Biochemist: The target is the protein component of ribonuclease P, the enzyme that trims precursor tRNA, from an unclassified Oleiphilus. Its sequence, possibly just one domain, is: MTETSDKTFPKSIRLLNAKDYSEVFSSVDIKISTQFFLCLARKRHDTNPRLGIIVAKKNVRLAVNRNRVKRLLRESFRHHKQDIPSYDIVLLAKHSSNQAEAEKISKELQYVWRKLKQKAKS

Our starting antibody Fv is: VH: QVQLQQPGAELVQPGTSVRLSCKASGYGLTPDVTHWVKQRPGQGLEWIGEINLDDGKTNYNEKFKTKATLTVDKSSSTAYMQLSSLTSEDSAVYYCTRIEILVYGFAYWGQGTLVTVSA VL: DIQMTQSPASLSASVGETVTITCRASGNIDIIVAWYQQKQGKSPQLLVYNAADLLDGVPSRFSGSESGTQYSLKINSLQPEDFGSYYCQHDYNNIYTFGSGTKLELK

Computed backbone of the complex, before any changes:
Amino acid sequence: MTETSDKTFPKSIRLLNAKDYSEVFSSVDIKISTQFFLCLARKRHDTNPRLGIIVAKKNVRLAVNRNRVKRLLRESFRHHKQDIPSYDIVLLAKHSSNQAEAEKISKELQYVWRKLKQKAKS
Amino acid sequence: QVQLQQPGAELVQPGTSVRLSCKASGYGLTPDVTHWVKQRPGQGLEWIGEINLDDGKTNYNEKFKTKATLTVDKSSSTAYMQLSSLTSEDSAVYYCTRIEILVYGFAYWGQGTLVTVSA
Amino acid sequence: DIQMTQSPASLSASVGETVTITCRASGNIDIIVAWYQQKQGKSPQLLVYNAADLLDGVPSRFSGSESGTQYSLKINSLQPEDFGSYYCQHDYNNIYTFGSGTKLELK
């Protein structure tokens, strides 16, 4: 049935459709820009955060690199979800993420989650 | 793909008001939020404010909060900016612009409306 | 109260030269930076987003960079079509601010 490696990103923790993404972009409460990512977040009423991922071909041309970045993003979100505040979060990968080392991406994502938590308390 | 249509020019009298339009059309990945930018002749760009066409929510540059009023006609996908109590300082080109989601920058611009406030 | 200072205000250069335009933020801030080109009588055109990412179709002689609170646009080997005005722009807490601009003129 479901394996943890394939099914670690359930519908309850992700943005599901174009409307979900558009609502974040239309009213962004928190913005965090790093070397590899742009994070846009909108406050939710529910108790769980949700993640939407944009790894556009314009920014990351090779499919293998897009899939790698998406996997690293989903894995980081899943591992840190308990510390991530209840926001709808869109992460956009910048061009610089193309061939960035997995360790650097993971460290930067940890920074994004900490910064998001800090900004949510202000 | 996304196009923002603005009238080319408006000639107006001091002390009056003018309402500028920006009609969005076409297909693209853009928030339904229109931004306005002022440029006086030979000068730089100044962000005036933004309006969400779905709910009419606005966010203004404090400098323009009493000069500009942003409204929408959702049914025609048109944003409006009214400039009040016009003076020569208001003579400028006024652009509307929108963010492209995939690049997250002002990628779509109207051609601008030249407002001339003549004595 | 974050200010962005763009310099220089004007710059004269010859075709083939390399030029750099800078914007400096007045403090440590989490900002989103873009660069725009505006040719005489035309609307601004986005060149660089996220400080360093080139929009498709922008020649590779353009590059953006950031270091601390300084953001730079570099144009290698200027071409005749590169003359015009350049603006940085930042987004901080949903307030959008353009730099004062740099007029790049043919020497």
């Amino acid at each position: 049935m479901t394996e943890t490696s394939d099914k670690t990103f359930p519908k309850s923790i992700r943005l599901l459709n174009a409307k979900d993404y558009s609502e974040v972009f239309s009213s962004v409460d928190i913005k965090i820009s790093t070397q590899f990512f742009l994070c846009l977040a909108r406050k939710r009423h529910d108790t769980n955060p949700r993640l939407g991922i944009i790894v556009a071909k314009k920014n990351v041309r090779l499919a293998v690199n897009r899939n790698r970045v998406k996997r690293l993003l989903r894995e980081s979100f899943r591992h840190h979800k308990q510390d991530i505040p209840s926001y709808d979060i869109v992460l956009l990968a910048k061009h610089s993420s193309n061939q960035a080392e997995a360790e650097k991406i993971s460290k930067e994502l940890q920074y994004v989650w900490r910064k998001l938590k800090q900004k949510a308390k202000s | 793909q996304v196009q923002l249509q603005q009238p080319g020019a408006e000639l107006v009298q001091p002390g009056t008001s003018v309402r500028l339009s920006c009609k969005a059309s076409g297909y693209g990945l853009t928030p339904d939020v229109t931004h306005w930018v002022k440029q006086r002749p030979g000068q730089g760009l100044e962000w005036i404010g933004e309006i969400n066409l779905d709910d009419g929510k606005t966010n203004y540059n404090e400098k323009f909060k009493t000069k500009a009023t942003l409204t929408v006609d959702k049914s025609s996908s048109t944003a409006y900016m009214q400039l009040s109590s016009l003076t020569s300082e208001d003579s400028a080109v006024y652009y509307c612009t929108r963010i492209e989601i995939l690049v997250y920058g002002f990628a779509y611009w109207g051609q601008g409306t030249l407002v001339t406030v003549s004595a | 109260d974050i200010q962005m200072t763009q310099s220089p205000a004007s710059l004269s250069a010859s075709v083939g030269e390399t030029v750099t335009i800078t914007c400096r933020a007045s403090g440590n801030i989490d900002i989103i930076v873009a660069w725009y080109q505006q040719k005489q009588g035309k609307s601004p055109q986005l060149l660089v987003y996220n400080a360093a990412d080139l929009l498709d179709g922008v020649p590779s002689r353009f590059s953006g960079s950031e270091s601390g609170t300084q953001y730079s646009l570099k144009i290698n080997s200027l071409q005749p079509e590169d003359f015009g005005s350049y603006y940085c722009q930042h987004d901080y807490n949903n307030i959008y601010t353009f730099g004062s601009g740099t007029k790049l003129e043919l020497k």

What is the site like?

Structural biologist: It spans helices, strands and loops, mixing hydrophobic residues such as Phe25, Leu38 and Leu40 with lysines such as Lys31 and Lys94. All structures and binding outcomes here are predictions, with no measurements behind them. Binder residues carry HC or LC, for heavy or light chain, and are numbered sequentially along each chain; unprefixed residues are the target's. The baseline is the best design so far.

Biochemist: Is HC Ile101 to Leu with HC Val103 to Leu an upgrade?

Structural biologist: No, a large predicted downgrade. In CDR-H3, HC Ile101 rests on Phe25 and HC Val103 grazes Lys58, but this candidate has no reliable pose. Both replacements stay hydrophobic while losing beta branching, so shape may matter here.

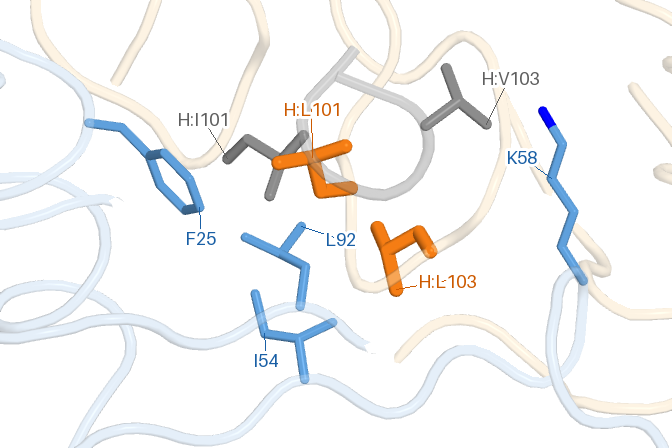
HC Ile101 to Leu and HC Val103 to Leu near Phe25 and Lys58, with old side chains gray, new ones orange and target residues blue. The close-ups each come from a single predicted structure, whose polar contacts are dashed; a bond that most other predictions lack is treated as absent in the text.

Biochemist: Following HC Leu102 to Trp and HC Tyr104 to Ser, how does binding compare?

Structural biologist: It is predicted to be far worse, with no dependable placement. HC Tyr104 lies against Phe25, Lys31, Leu38 and Leu40 and hydrogen-bonds to Lys31. Serine probably cannot fill that space, while tryptophan may crowd a spot where HC Leu102 only brushes Ile54, Asn59 and Leu92.

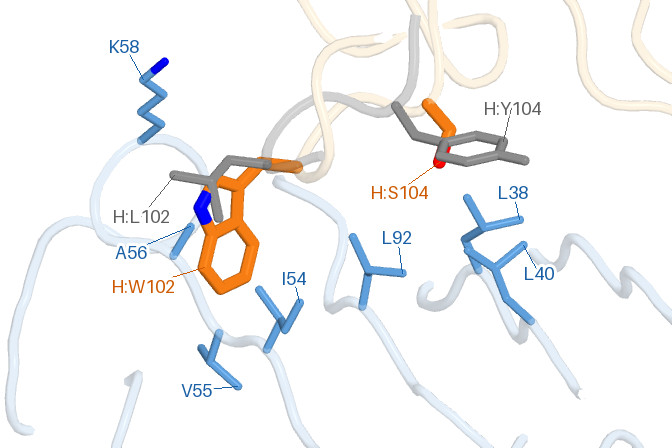
HC Tyr104 to Ser and HC Leu102 to Trp, laid onto the baseline pose near Leu38, Leu40 and Ile54.

Biochemist: Would HC Asp32 to Trp, HC Tyr104 to Phe and LC Ile32 to Ala improve our hit?

Structural biologist: No, a major predicted setback, and the pose is uncertain. Phenylalanine lacks the hydroxyl for bonding to Lys31, and alanine shortens a CDR-L1 side chain that covers Lys31 and Leu38. HC Asp32 has no stable contact to lose, though tryptophan adds considerable bulk.

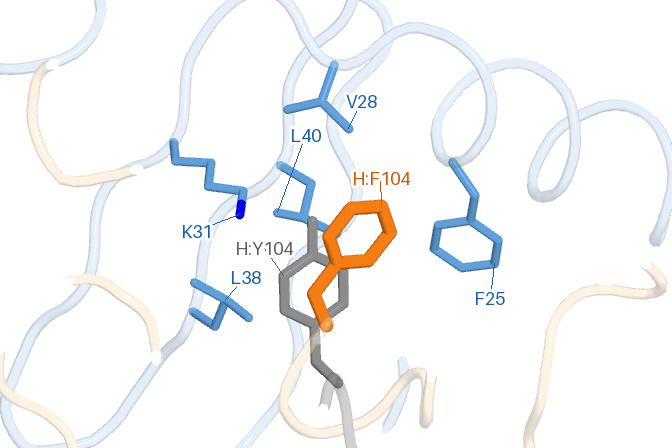
HC Tyr104 to Phe beside Phe25, Lys31, Leu38 and Leu40.

Biochemist: Does HC Tyr104 to Phe with LC Asp53 to Thr lose or gain affinity?

Structural biologist: It loses predicted affinity and cannot be placed reliably. The tyrosine hydroxyl goes again, along with the CDR-L2 aspartate that touches His95 and hydrogen-bonds to its backbone. Either loss could contribute.

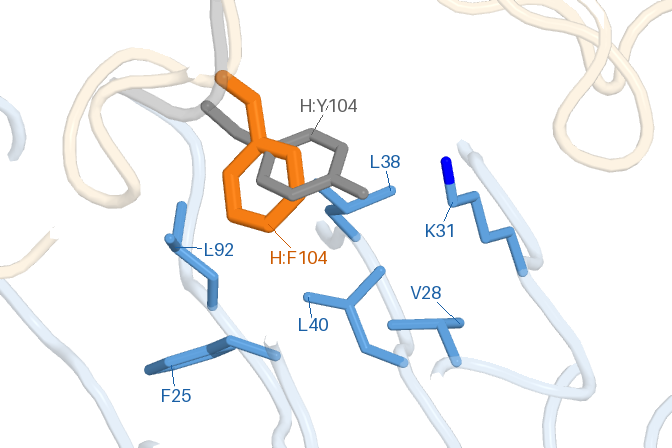
HC Tyr104 to Phe among Phe25, Val28, Lys31 and Leu40.

Biochemist: Is HC Asp55 to Asn with HC Glu100 to Asp an upgrade?

Structural biologist: Yes, a predicted upgrade, and it becomes the baseline. One replacement removes a CDR-H2 charge and the other shortens a CDR-H3 acid. Neither position holds a steady target contact before or after, so contacts leave the gain unexplained.

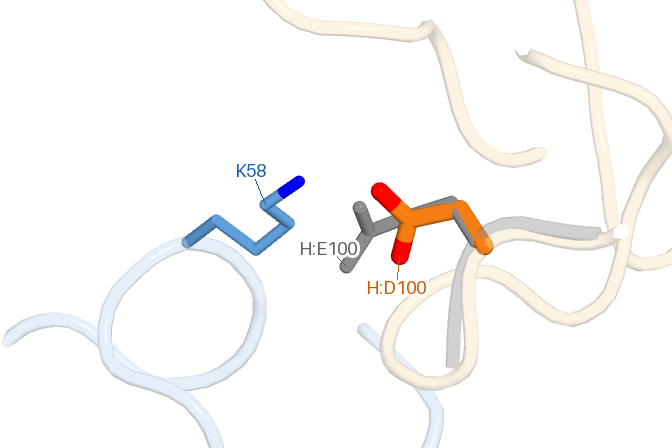
HC Glu100 to Asp near Lys58.

Biochemist: After HC Pro31 to Leu and LC Tyr49 to Gln, how does binding compare?

Structural biologist: The prediction is much worse, without a trustworthy pose. HC Pro31 in CDR-H1 sits against Phe25 and Ser26, whereas framework LC Tyr49 only skims Lys58 and Asn59. Losing proline's compact, rigid ring may disturb the fit, though the tyrosine could matter too.

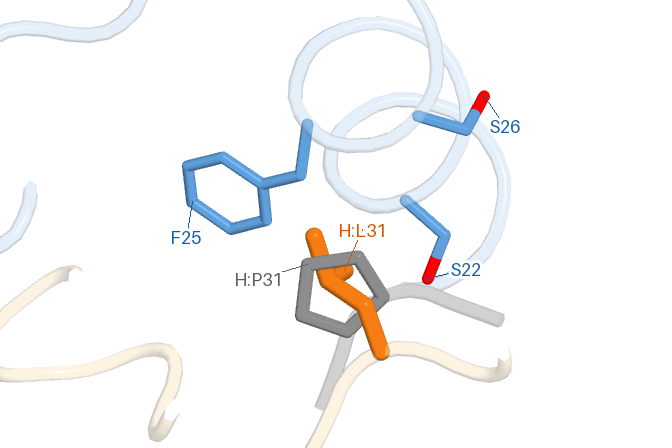
HC Pro31 to Leu beside Ser22, Phe25 and Ser26.

Biochemist: Would HC Pro31 to His, LC Asn50 to Gly and LC Asp91 to Glu improve things?

Structural biologist: No, a severe predicted setback, with placement unresolved. Besides removing that proline, the candidate deletes the side chain lying on Lys94 and lengthens the CDR-L3 acid that forms a salt bridge with Lys31. Glutamate keeps the charge but may misplace it.

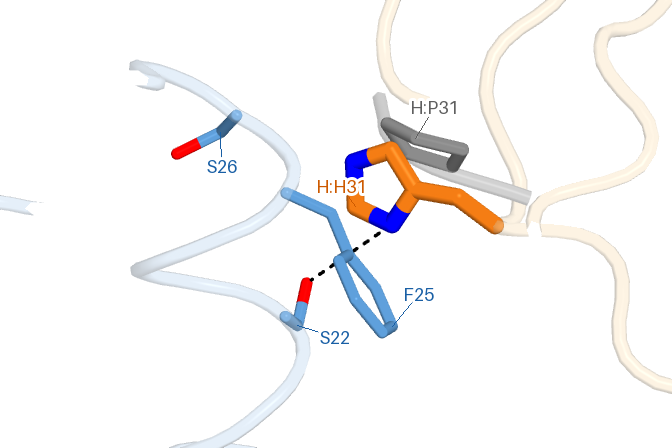
HC Pro31 to His facing Ser22, Phe25 and Ser26.

Biochemist: Does LC Ile31 to Trp with LC Asn50 to Asp lose or gain affinity?

Structural biologist: It is expected to lose affinity. LC Asp50 adds a salt bridge to Lys94, and HC Ile101 picks up Leu40, but LC Ile32 slips off Lys31. The tryptophan, like the isoleucine, hardly reaches Ser33. Perhaps the shifted packing outweighs the new charge pair.

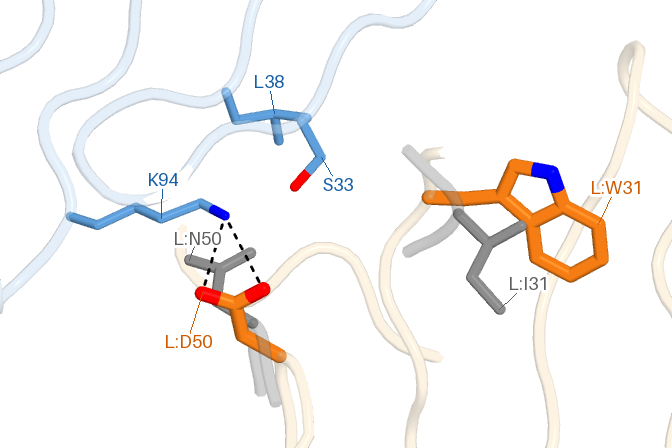
LC Asn50 to Asp and LC Ile31 to Trp near Ser33, Leu38 and Lys94.

Biochemist: Is HC Asp32 to Pro with HC Asn52 to Ser an upgrade?

Structural biologist: Yes, the predictions favor it, and both carry forward. HC Pro32 meets Ser26, where aspartate had no lasting contact. HC Ser52 nestles against Ser26 too, replacing asparagine's hydrogen bond to its backbone. Elsewhere, HC Lys57 gains a hydrogen bond to Ser27 and HC Leu102 reaches Ala56. Compact residues may let the loops settle closer to this helix.

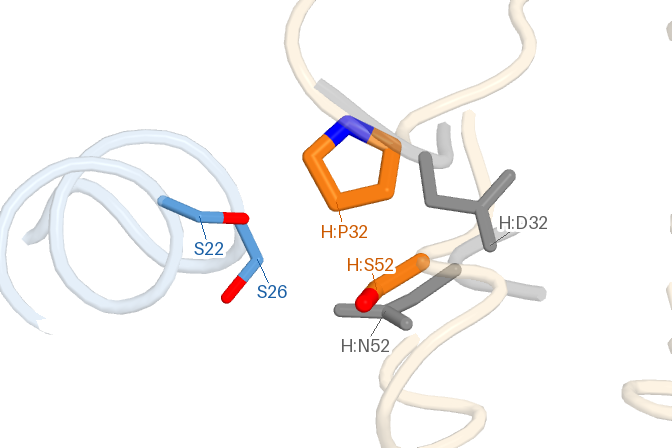
HC Asp32 to Pro and HC Asn52 to Ser beside Ser22 and Ser26.

Biochemist: Following HC Ser52 to Asp and LC Ile32 to Leu, how does binding compare?

Structural biologist: It is modelled as far worse, and no convincing pose emerges. Aspartate puts a charge where serine fits against Ser26, and leucine reshapes the side chain covering Lys31 and Leu38. Either might spoil a close fit.

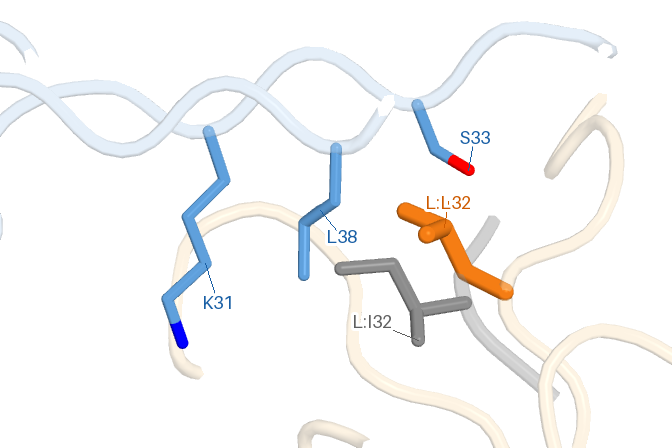
LC Ile32 to Leu, overlaid on the baseline pose near Lys31, Ser33 and Leu38.

Biochemist: Would HC Ser52 to Gly, HC Tyr104 to Leu and LC Asp91 to Leu improve our hit?

Structural biologist: No, a large computed setback, with no credible placement. The leucines remove a hydrogen-bond partner and a salt-bridge partner of Lys31, plausibly leaving its charge poorly satisfied. Glycine also gives up the side chain touching Ser26.

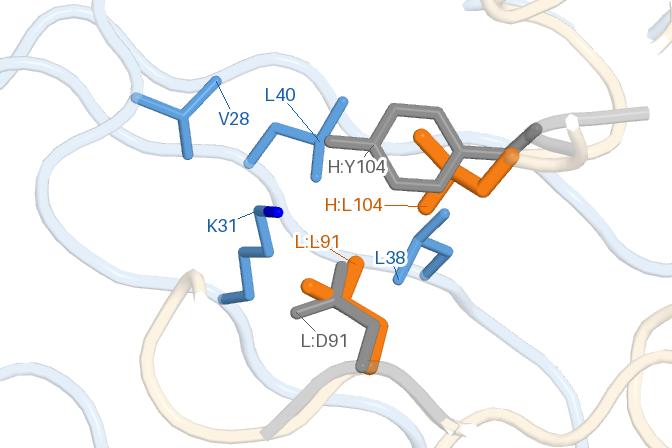
HC Tyr104 to Leu and LC Asp91 to Leu, laid onto the baseline pose around Lys31, Leu38 and Leu40.

Biochemist: With HC Pro32 to Phe, HC Val103 to Phe and LC Asp91 to Glu, is affinity lost or gained?

Structural biologist: Predicted affinity drops sharply, and the pose is doubtful. Large rings replace the proline against Ser26 and the valine grazing Lys58, possibly crowding both. The acid paired with Lys31 is longer again, so blame cannot be assigned.

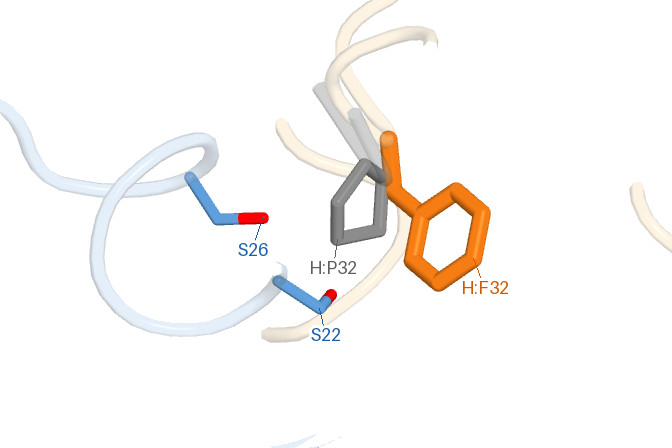
HC Pro32 to Phe next to Ser22 and Ser26.

Biochemist: Is HC Asp54 to Tyr, HC Leu102 to Gly and HC Val103 to Ile an upgrade?

Structural biologist: Yes, a predicted upgrade, and the new baseline. HC Asp54 merely brushed Ser22 and Ser26; tyrosine lies along Lys19, Ser22 and Glu23 and hydrogen-bonds to Glu23. HC Gly102 trades leucine's packing against Ala56 and Lys58 for a hydrogen bond from its own backbone to Asn59, while HC Ile103 makes fuller contact with Lys58.

HC Pro32 also gains Ser22, HC Ser52 hydrogen-bonds to Ser26 and HC Ile101 reaches Ile54, although HC Val33 leaves Ser26. Broader helix coverage and a closer CDR-H3 could both help, but the replacements share the credit.

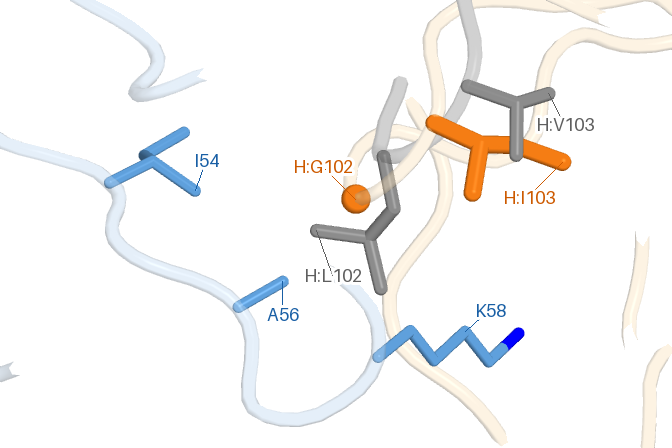
HC Leu102 to Gly and HC Val103 to Ile near Ile54, Ala56 and Lys58.

Biochemist: After HC Ile99 to Tyr and LC Leu55 to Ala, how does binding compare?

Structural biologist: It is predicted to be worse. Neither position steadily touches the target in either design, so contacts offer no explanation. Altered packing beneath the loops is one possibility.

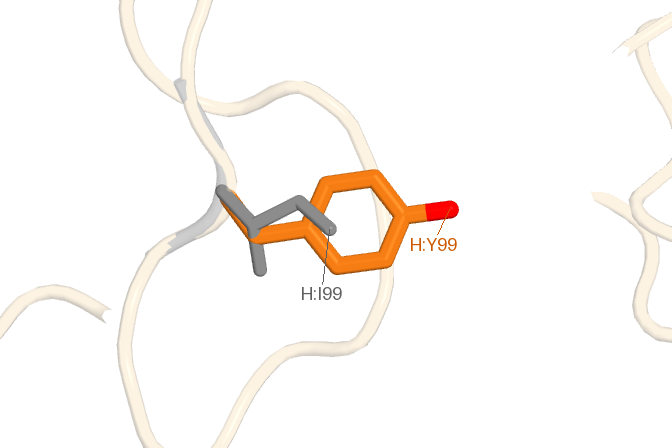
HC Ile99 to Tyr, with no target residue close enough to draw.

Biochemist: Would HC Lys57 to Asn, together with HC Ile99 to Tyr and LC Leu55 to Ala, improve on the baseline?

Structural biologist: No, a large predicted setback. HC Lys57 leans on Ser27, whereas the shorter asparagine only skims Ser26 and Ser27. LC Asp56 also loses its salt bridge with Arg61. The other two replacements still make no steady contact and cost less by themselves, suggesting that losing the lysine adds harm.

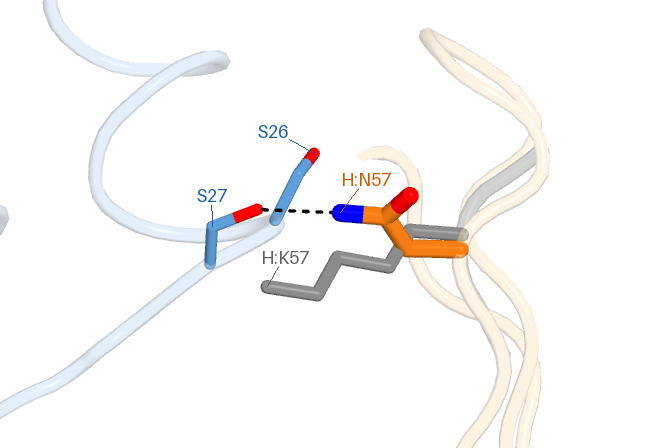
HC Lys57 to Asn near Ser26 and Ser27.

Biochemist: Does LC Asn50 to Glu with LC Asp53 to Gly lose or gain affinity?

Structural biologist: It loses substantially in the predictions. Glutamate turns simple contact with Lys94 into a salt bridge and hydrogen-bonds to Ser33, but glycine abandons His95. That loss may dominate, or an acid at LC position 50 may be costly, since both candidates carrying one fall behind.

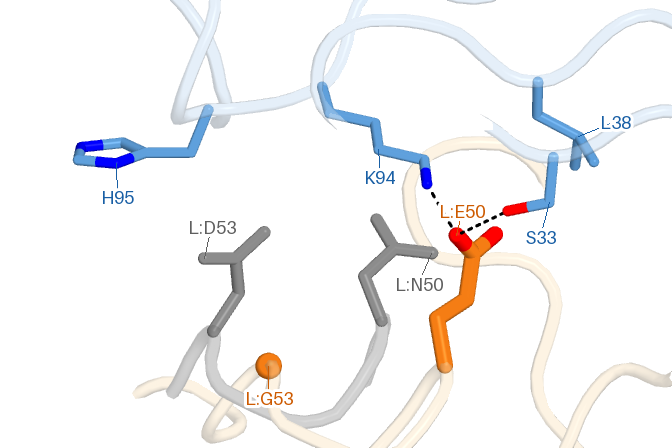
LC Asn50 to Glu and LC Asp53 to Gly near Ser33, Lys94 and His95.

Biochemist: Is HC Gly102 to Ala with LC Asp53 to Thr an upgrade?

Structural biologist: No, more of a predicted sidegrade, so the baseline stays. Alanine keeps the backbone bond to Asn59 and touches Lys58, threonine maintains contact with His95, and HC Pro32 gains Phe25. This apparent tolerance of threonine hints that HC Tyr104 to Phe drove their earlier joint loss, although the background differs.

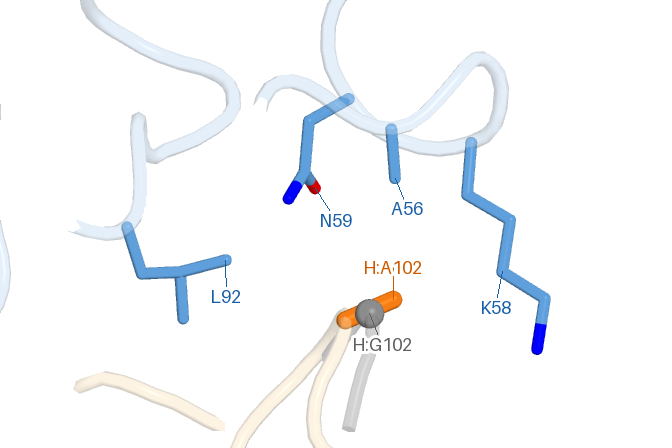
HC Gly102 to Ala near Ala56, Lys58 and Asn59.

Biochemist: Which design is best overall?

Structural biologist: The baseline carrying HC Pro32, Ser52, Tyr54, Asn55, Asp100, Gly102 and Ile103, with its LC unchanged. It is predicted to bind far better than the start, with a confidently modelled interface. Its sequence is: VH: QVQLQQPGAELVQPGTSVRLSCKASGYGLTPPVTHWVKQRPGQGLEWIGEISLYNGKTNYNEKFKTKATLTVDKSSSTAYMQLSSLTSEDSAVYYCTRIDIGIYGFAYWGQGTLVTVSA VL: DIQMTQSPASLSASVGETVTITCRASGNIDIIVAWYQQKQGKSPQLLVYNAADLLDGVPSRFSGSESGTQYSLKINSLQPEDFGSYYCQHDYNNIYTFGSGTKLELK

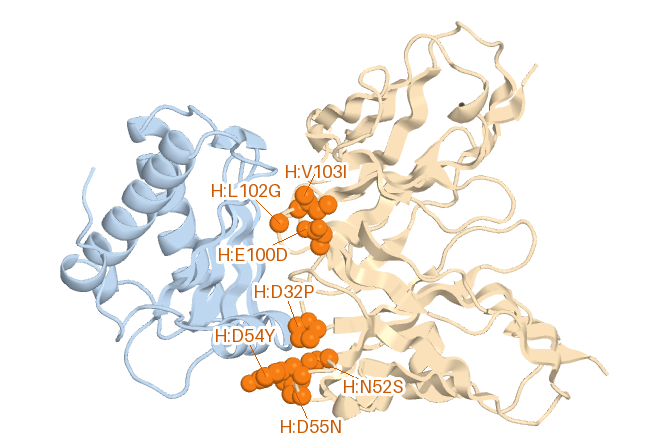
The whole final complex, with the target pale blue, the binder pale orange and side chains differing from the start as orange spheres.

Biochemist: What does this target want from a binder?

Structural biologist: The predictions favor surrounding Lys31 with polar partners: LC Asp91, LC Asn94, LC Tyr96 and HC Tyr104, whose ring also covers Leu38 and Leu40. Beta-branched hydrophobes suit the neighboring surfaces, with HC Ile101 on Phe25 and Ile54, LC Ile32 on Leu38 and HC Ile103 on Lys58.

Along the helix they favor compact HC Pro31, HC Pro32 and HC Ser52, with HC Tyr54 reaching Glu23 and the long HC Lys57 on neighboring Ser27. Glycine or alanine suits HC position 102, whose backbone bonds to Asn59. Acids complete the rim: HC Asp100 pairs with Lys58, LC Asp30 with Lys115 and Lys119, and LC Asp56 with Arg61.

Because replacements come in groups, the warnings are inferences. The predictions discourage removing Lys31's partners, putting bulky rings at HC positions 31, 32, 102 or 103, stripping the side chain from His95's partner at LC position 53, and assuming that an extra salt bridge to Lys94 will help.